The target was a protein from a Candidatus Bathyarchaeota archaeon containing a pyridoxamine 5'-phosphate oxidase N-terminal domain. Its site was a largely acidic helical surface, bordered by strand and loop residues, and the binder was a 113-residue nanobody.

Target sequence: MVSLREVINKFGTLSHVVLATVEGTKPRLRPMTLVRHGASFFFATGSEANKVKQLESNPQVEIILQWKEEPNNGYIRLDGKAVRETNKETVADLYERFEYLSKLWKGPDDPTLVVYRVEARNYDYMKPGEWASIKIG

Starting nanobody: DVQLQASGGGSVQAGGSLRLSCVASQNLSSLRFMGWYRQVPGSQRERVALIYKDEPIYAGSVEGRFTISRDNAKNSIYLQMNNLKPEDSAVYYCRARRSGVYWGQGTQVTVSS

Modelled complex:
């Protein structure tokens, strides 16, 4: 039986994922860096990005992590909501912990830095070699 | 209200080693982050190595060469710097964060070629 902990561990502390958002009735996708801090996943983006406007209108998201493995790639889809993280200490912790943020923003108080917390509803895990995913959560 | 005392800087030739120490006036378990930043004149302070809870975090430029450690009984953290390079020359600052940010006085590290 695949546990929630095993699924979360596949993401690790930092992973490269694809984030789906909704714009009206249209899906929108882009690559994102997803980080784990404490019990939560987060991502950062610029305040002027289209995804910010999309998330303000509709916070529903799906995130996919894929990795190469024989006989075929595995993947996990995370279904949930992305909500703006407004706790300044959490944003400062993320900024200090994850170096890539300092390459993109001048500080945790940079007004163009927007951080989202992902509130996962459930996960779909496609194990390599399987034809149907397993829902977890 | 957190005081930090850094020591251990000095001059060394490239390839050499130094060990920095930082003693905190309060229990380290009350701090979320503690570690080292460095600054070259005219630049911003940059992260070198931090401890977040029990997880060490390193800048890419020092990975594999520097090791951060903690001794909670002595309220101290240490930075072992091996295989030093001239580009590691800087003033090194001990930093701690709880609700606010606390800096120690700098200690100069000079690496000659």
């Amino acid at each position: 039986m695949v546990s929630l902990r095993e699924v979360i561990n596949k993401f690790g502390t930092l992973s490269h994922v694809v984030l789906a958002t909704v714009e009206g009735t249209k899906p929108r996708l882009r690559p994102m860096t997803l980080v784990r801090h404490g019990a939560s996943f987060f991502f950062a983006t610029g305040s002027e990005a289209n995804k910010v406007k999309q998330l303000e209108s509709n916070p529903q998201v799906e995130i996919i992590l894929q990795w190469k493995e024989e006989p075929n790639n595995g993947y996990i889809r995370l279904d949930g909501k992305a909500v703006r993280e407004t706790n300044k200490e959490t944003v400062a912790d993320l900024y200090e912990r994850f170096e890539y943020l300092s390459k993109l923003w001048k500080g945790p108080d940079d007004p163009t830095l927007v951080v989202y917390r992902v509130e996962a509803r459930n996960y779909d895990y496609m194990k390599p070699g399987e034809w149907a995913s397993i829902k977890i959560g | 209200d957190v005081q930090l005392q850094a020591s251990g800087g000095g001059s060394v030739q490239a390839g050499g080693s130094l060990r920095l120490s930082c003693v905190a006036s309060q229990n380290l378990s009350s701090l979320r982050f503690m570690g080292w930043y460095r600054q070259v004149p005219g630049s911003q302070r940059e992260r070198v190595a931090l401890i977040y809870k029990d997880e060490p975090i390193y800048a890419g430029s020092v990975e594999g060469r520097f090791t951060i450690s903690r001794d909670n009984a002595k309220n101290s953290i240490y930075l072992q710097m091996n295989n030093l390079k001239p580009e590691d020359s800087a003033v090194y600052y001990c930093r701690a964060r709880r609700s606010g940010v606390y800096w120690g006085q700098g200690t100069q590290v000079t690496v000659s070629s």

All structures were modelled, and the effects on binding were predicted from them rather than measured. Numbering was sequential along each chain, not by an antibody scheme.

The target site comprised helical E89, A92, D93, E96, R97 and E99, strand residue H37, and loop residues F98 and K106. Initially, binder R32, R95 and R97 formed salt bridges with its acidic side chains, binder Y37 hydrogen-bonded to target E96, and binder E55 paired with target R97. Each variant was compared with its parent sequence, the best design up to that point.

## R32N

The first substitution evaluated was R32N, and the result was a looser predicted binder than the parent sequence. In CDR1, R32 had formed salt bridges with target E89 and D93, which neutral asparagine cannot do. The variant could not be placed reliably, so lost charge pairing remained an inference.

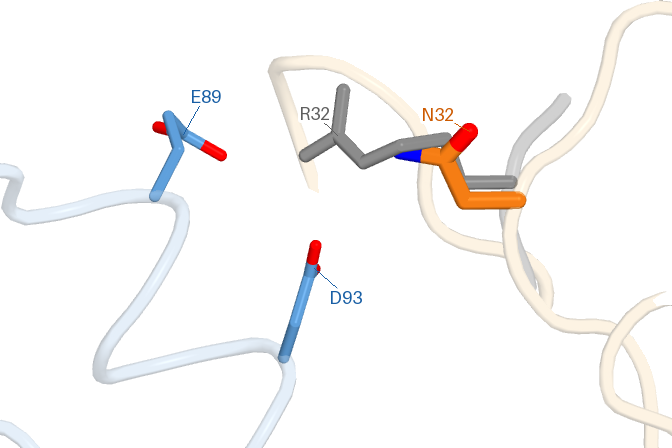
R32N with target E89 and D93, showing the old side chain in gray, the new one in orange and target residues in blue. In every panel, a dashed line is a polar contact in that particular model; the text follows the consensus of the predictions, so the two can differ.

## S99Y

S99Y was expected to weaken the complex. The CDR3 serine had only grazed target E89. A bulky ring may have been hard to accommodate there, but no dependable model of the complex emerged to confirm this.

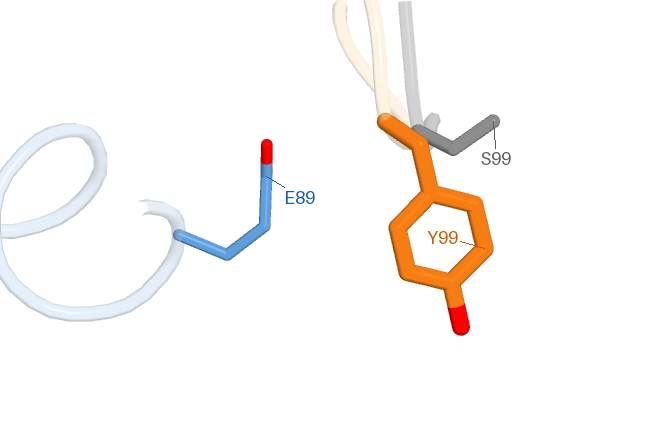
S99Y with target E89.

## L31F

Predicted affinity for the L31F variant went up, and it became the parent sequence. Neither side chain at this CDR1 position contacted the target consistently, although the backbone of binder G60 gained a hydrogen bond to target E99. The benefit was presumably indirect, perhaps arising through loop conformation.

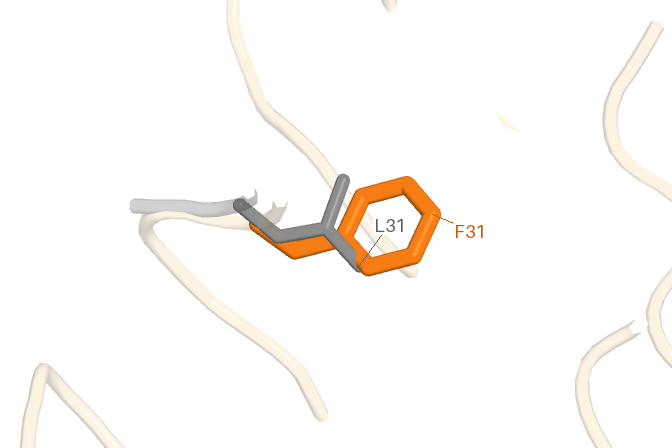
L31F, with no target residue near enough to draw.

## I57N

I57N appeared to render the binder less potent in the predictions. In CDR2, isoleucine had rested against target R97, whereas asparagine hardly reached it, and the bond from binder G60 to target E99 disappeared. A hydrophobic side chain probably suited the arginine's aliphatic stem better than a polar amide did.

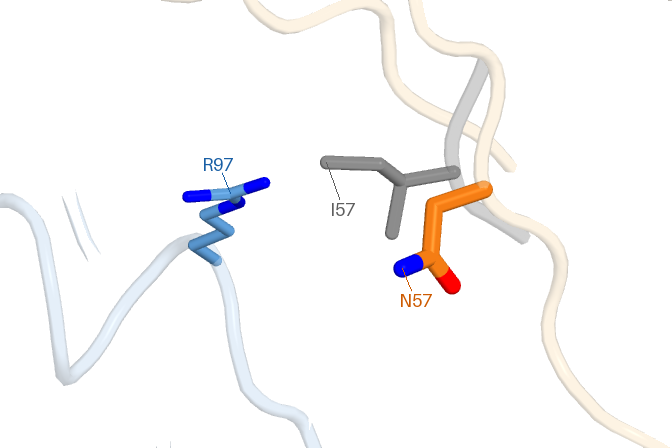
I57N with target R97.

## L50V

With L50V, the modelled complex became more stable, and the substitution was retained alongside L31F. The CDR2 leucine had packed against target E96, which the shorter valine only brushed. Binder R47 also lost its packing and salt bridge with target E99. These losses did not explain the improvement.

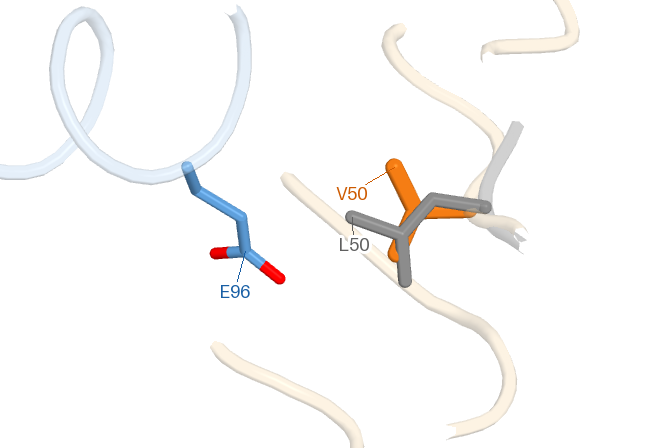
L50V with target E96.

## I57N on the L31F+L50V background

Evaluated again, I57N gave a far looser predicted binder than the updated parent sequence. Packing against target R97 once more dwindled to a marginal contact. The larger penalty suggested that the binder relied more on I57 once position 50 had been shortened.

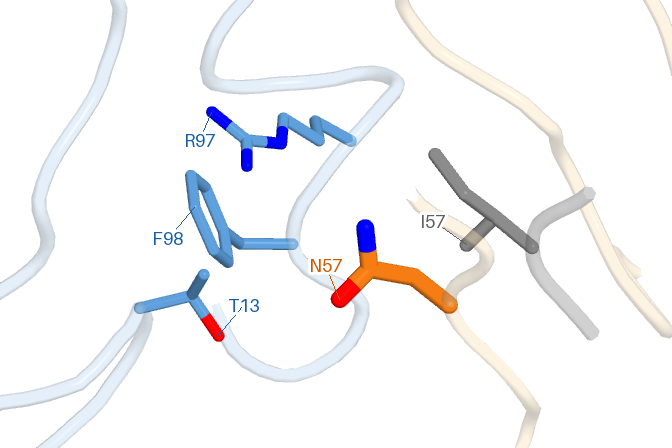
I57N with target T13, R97 and F98.

## R32Q

R32Q was expected to weaken the complex greatly. In this parent sequence, R32 formed a salt bridge with target D93, which glutamine scarcely contacted. Binder R47 recovered its packing and salt bridge with target E99, evidently without compensating. As with asparagine, a neutral amide seemed a poor replacement for a positive charge.

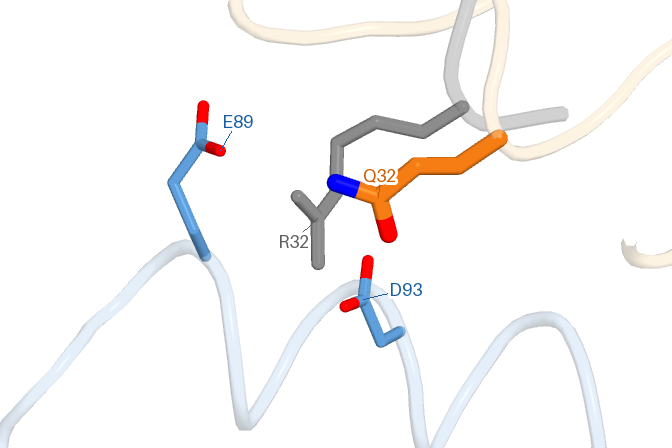
R32Q with target E89 and D93.

## M34T

Predicted affinity rose with M34T, which joined L31F+L50V in the parent sequence. Neither methionine nor the smaller, polar threonine made a persistent target contact from this CDR1 position. It usually faces the nanobody core, so an internal adjustment was plausible, but the contacts offered no explanation.

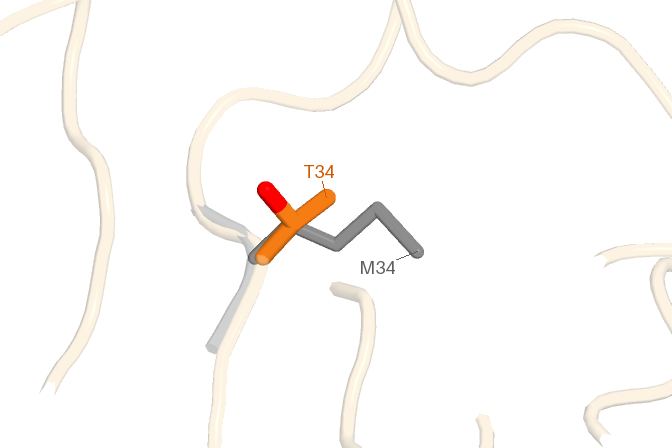
M34T, with no target residue near enough to draw.

## F33I

F33I was predicted to render the binder far less potent than the parent sequence. The CDR1 phenylalanine had lain across target D93, E96 and R97, while isoleucine kept only E96. Binder R97 lost its hydrogen bond to the target A92 backbone, although binder Y52 gained one to target H37. The flat ring apparently covered the helix as a branched side chain could not.

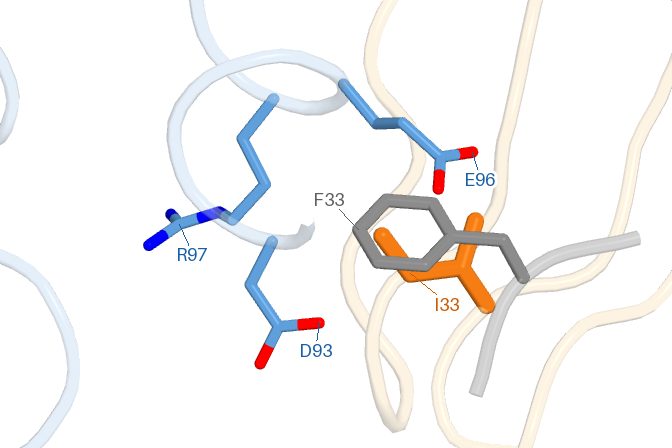
F33I with target D93, E96 and R97.

## Y58R

When the binder acquired Y58R, the computed complex became less stable. Both residues at this CDR2 position only skirted target E99, so the added positive charge produced no salt bridge. The cause of the decline was not apparent from the contacts.

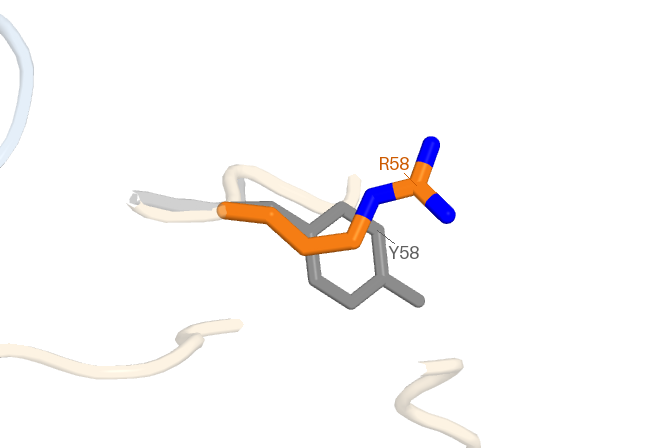
Y58R, with no target residue near enough to draw.

## F33V

Evaluation of F33V yielded a far looser predicted binder than the parent sequence. Like isoleucine, valine retained packing with target E96 but not D93 or R97. Hydrogen bonds from binder Y37 to target E96 and from binder R97 to the target A92 backbone were also lost. Binder Y52 gained hydrogen bonds to target H37 and D93 and packed against the latter, but this seemingly could not replace the missing ring.

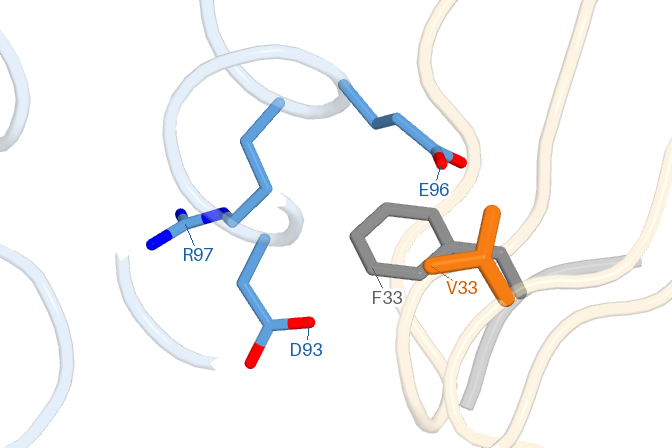
F33V with target D93, E96 and R97.

## Y52T

Y52T was expected to weaken the complex. The CDR2 tyrosine had leaned against target H37 and R97, both good partners for an aromatic ring. Threonine, probably too short to span them, made only glancing contact with that arginine. A restored salt bridge between binder R47 and target E99 did not offset the loss.

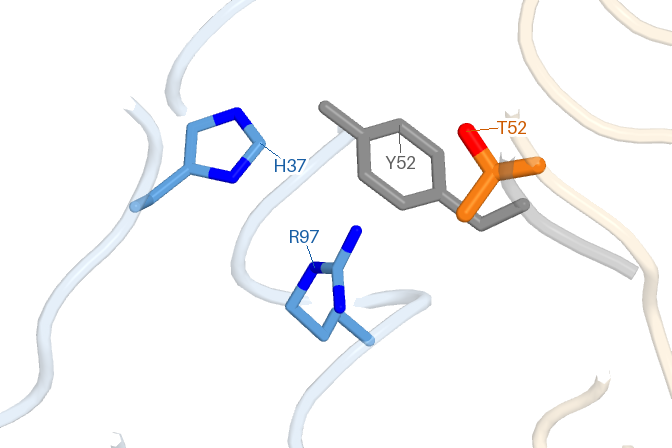
Y52T with target H37 and R97.

## F33K

Predicted affinity for the F33K variant fell sharply. No trustworthy bound arrangement was obtained, leaving the lysine's contacts unknown. Although a cation might seem suited to target D93 and E96, the result suggested again that the ring's broad packing across them and target R97 mattered more.

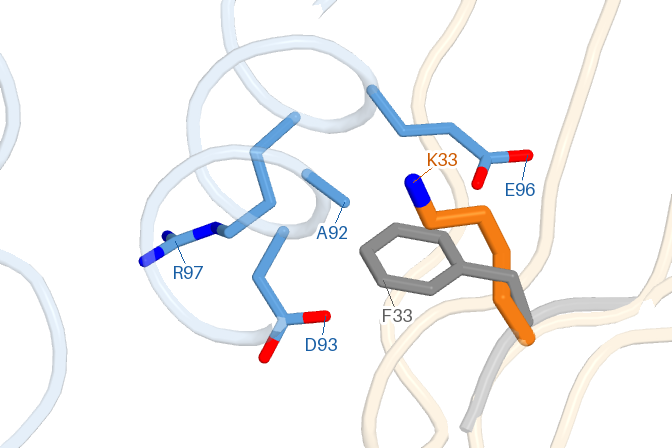
F33K laid onto the earlier design's pose, with target A92, D93, E96 and R97.

## R32K

R32K left the binder about equally potent in the predictions, and the parent sequence was kept. Where arginine had paired with target D93, lysine formed salt bridges with both E89 and D93 and packed against the latter. Set beside the two amides, this implied that charge mattered more here than arginine's particular shape.

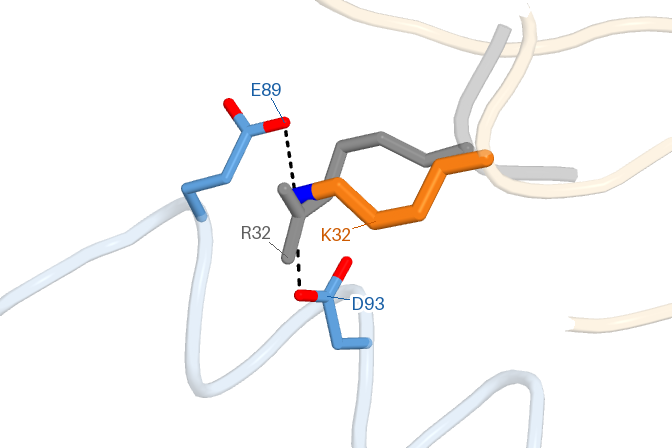
R32K with target E89 and D93.

## Y52L

With Y52L, the complex was predicted to be far less stable. Tyrosine had packed against target H37 and R97, but the leucine variant could not be positioned with confidence. Together with Y52T, this pointed to a need for the aromatic side chain, though why leucine fared worse than threonine was unclear.

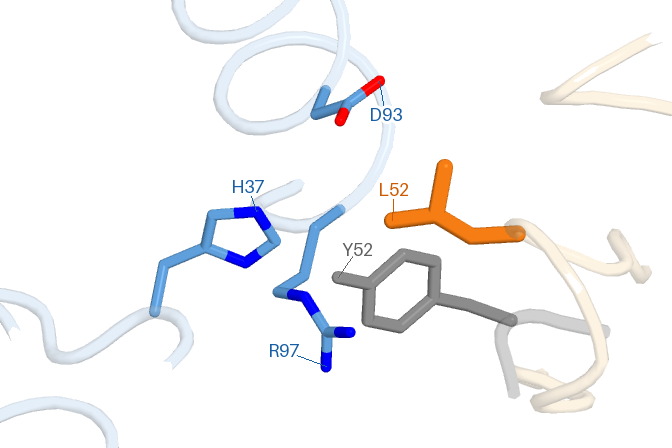
Y52L with target H37, D93 and R97.

## The resulting design and the target's preferences

The best design was L31F+M34T+L50V, predicted to bind far better than the starting nanobody.

Final sequence: DVQLQASGGGSVQAGGSLRLSCVASQNLSSFRFTGWYRQVPGSQRERVAVIYKDEPIYAGSVEGRFTISRDNAKNSIYLQMNNLKPEDSAVYYCRARRSGVYWGQGTQVTVSS

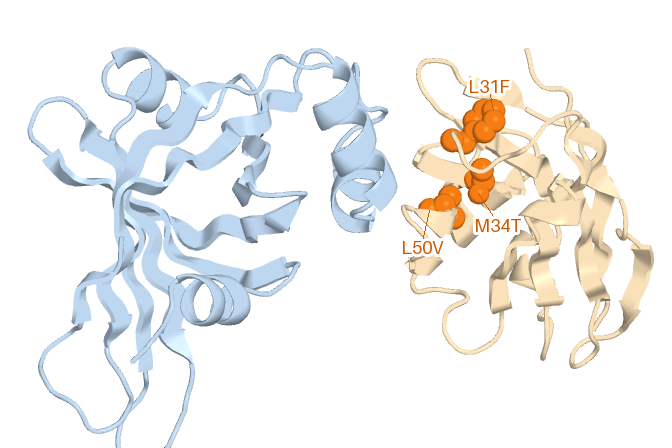
The whole final complex, with the target in pale blue, the binder in pale orange and the side chains that differ from the start as orange spheres.

The predictions favored a binder that met the acidic helix with positive charge and aromatic packing. They preferred arginine or lysine at binder position 32 beside target D93, phenylalanine at 33 across the helix, tyrosine at 52 against target H37 and R97, and hydrophobic isoleucine at 57 against that same arginine. Binder Y37, R47, E55, G60, R95 and R97 supplied further polar contacts in the confidently modelled final interface, although none was varied.

The gains came from F31, T34 and V50, which made little or no target contact. The predictions thus favored preserving the main contacts while adjusting their neighbors, and avoiding neutral amides at 32 and 57, non-aromatic replacements at 33 and 52, and arginine at 58 or tyrosine at 99 on the binder's periphery.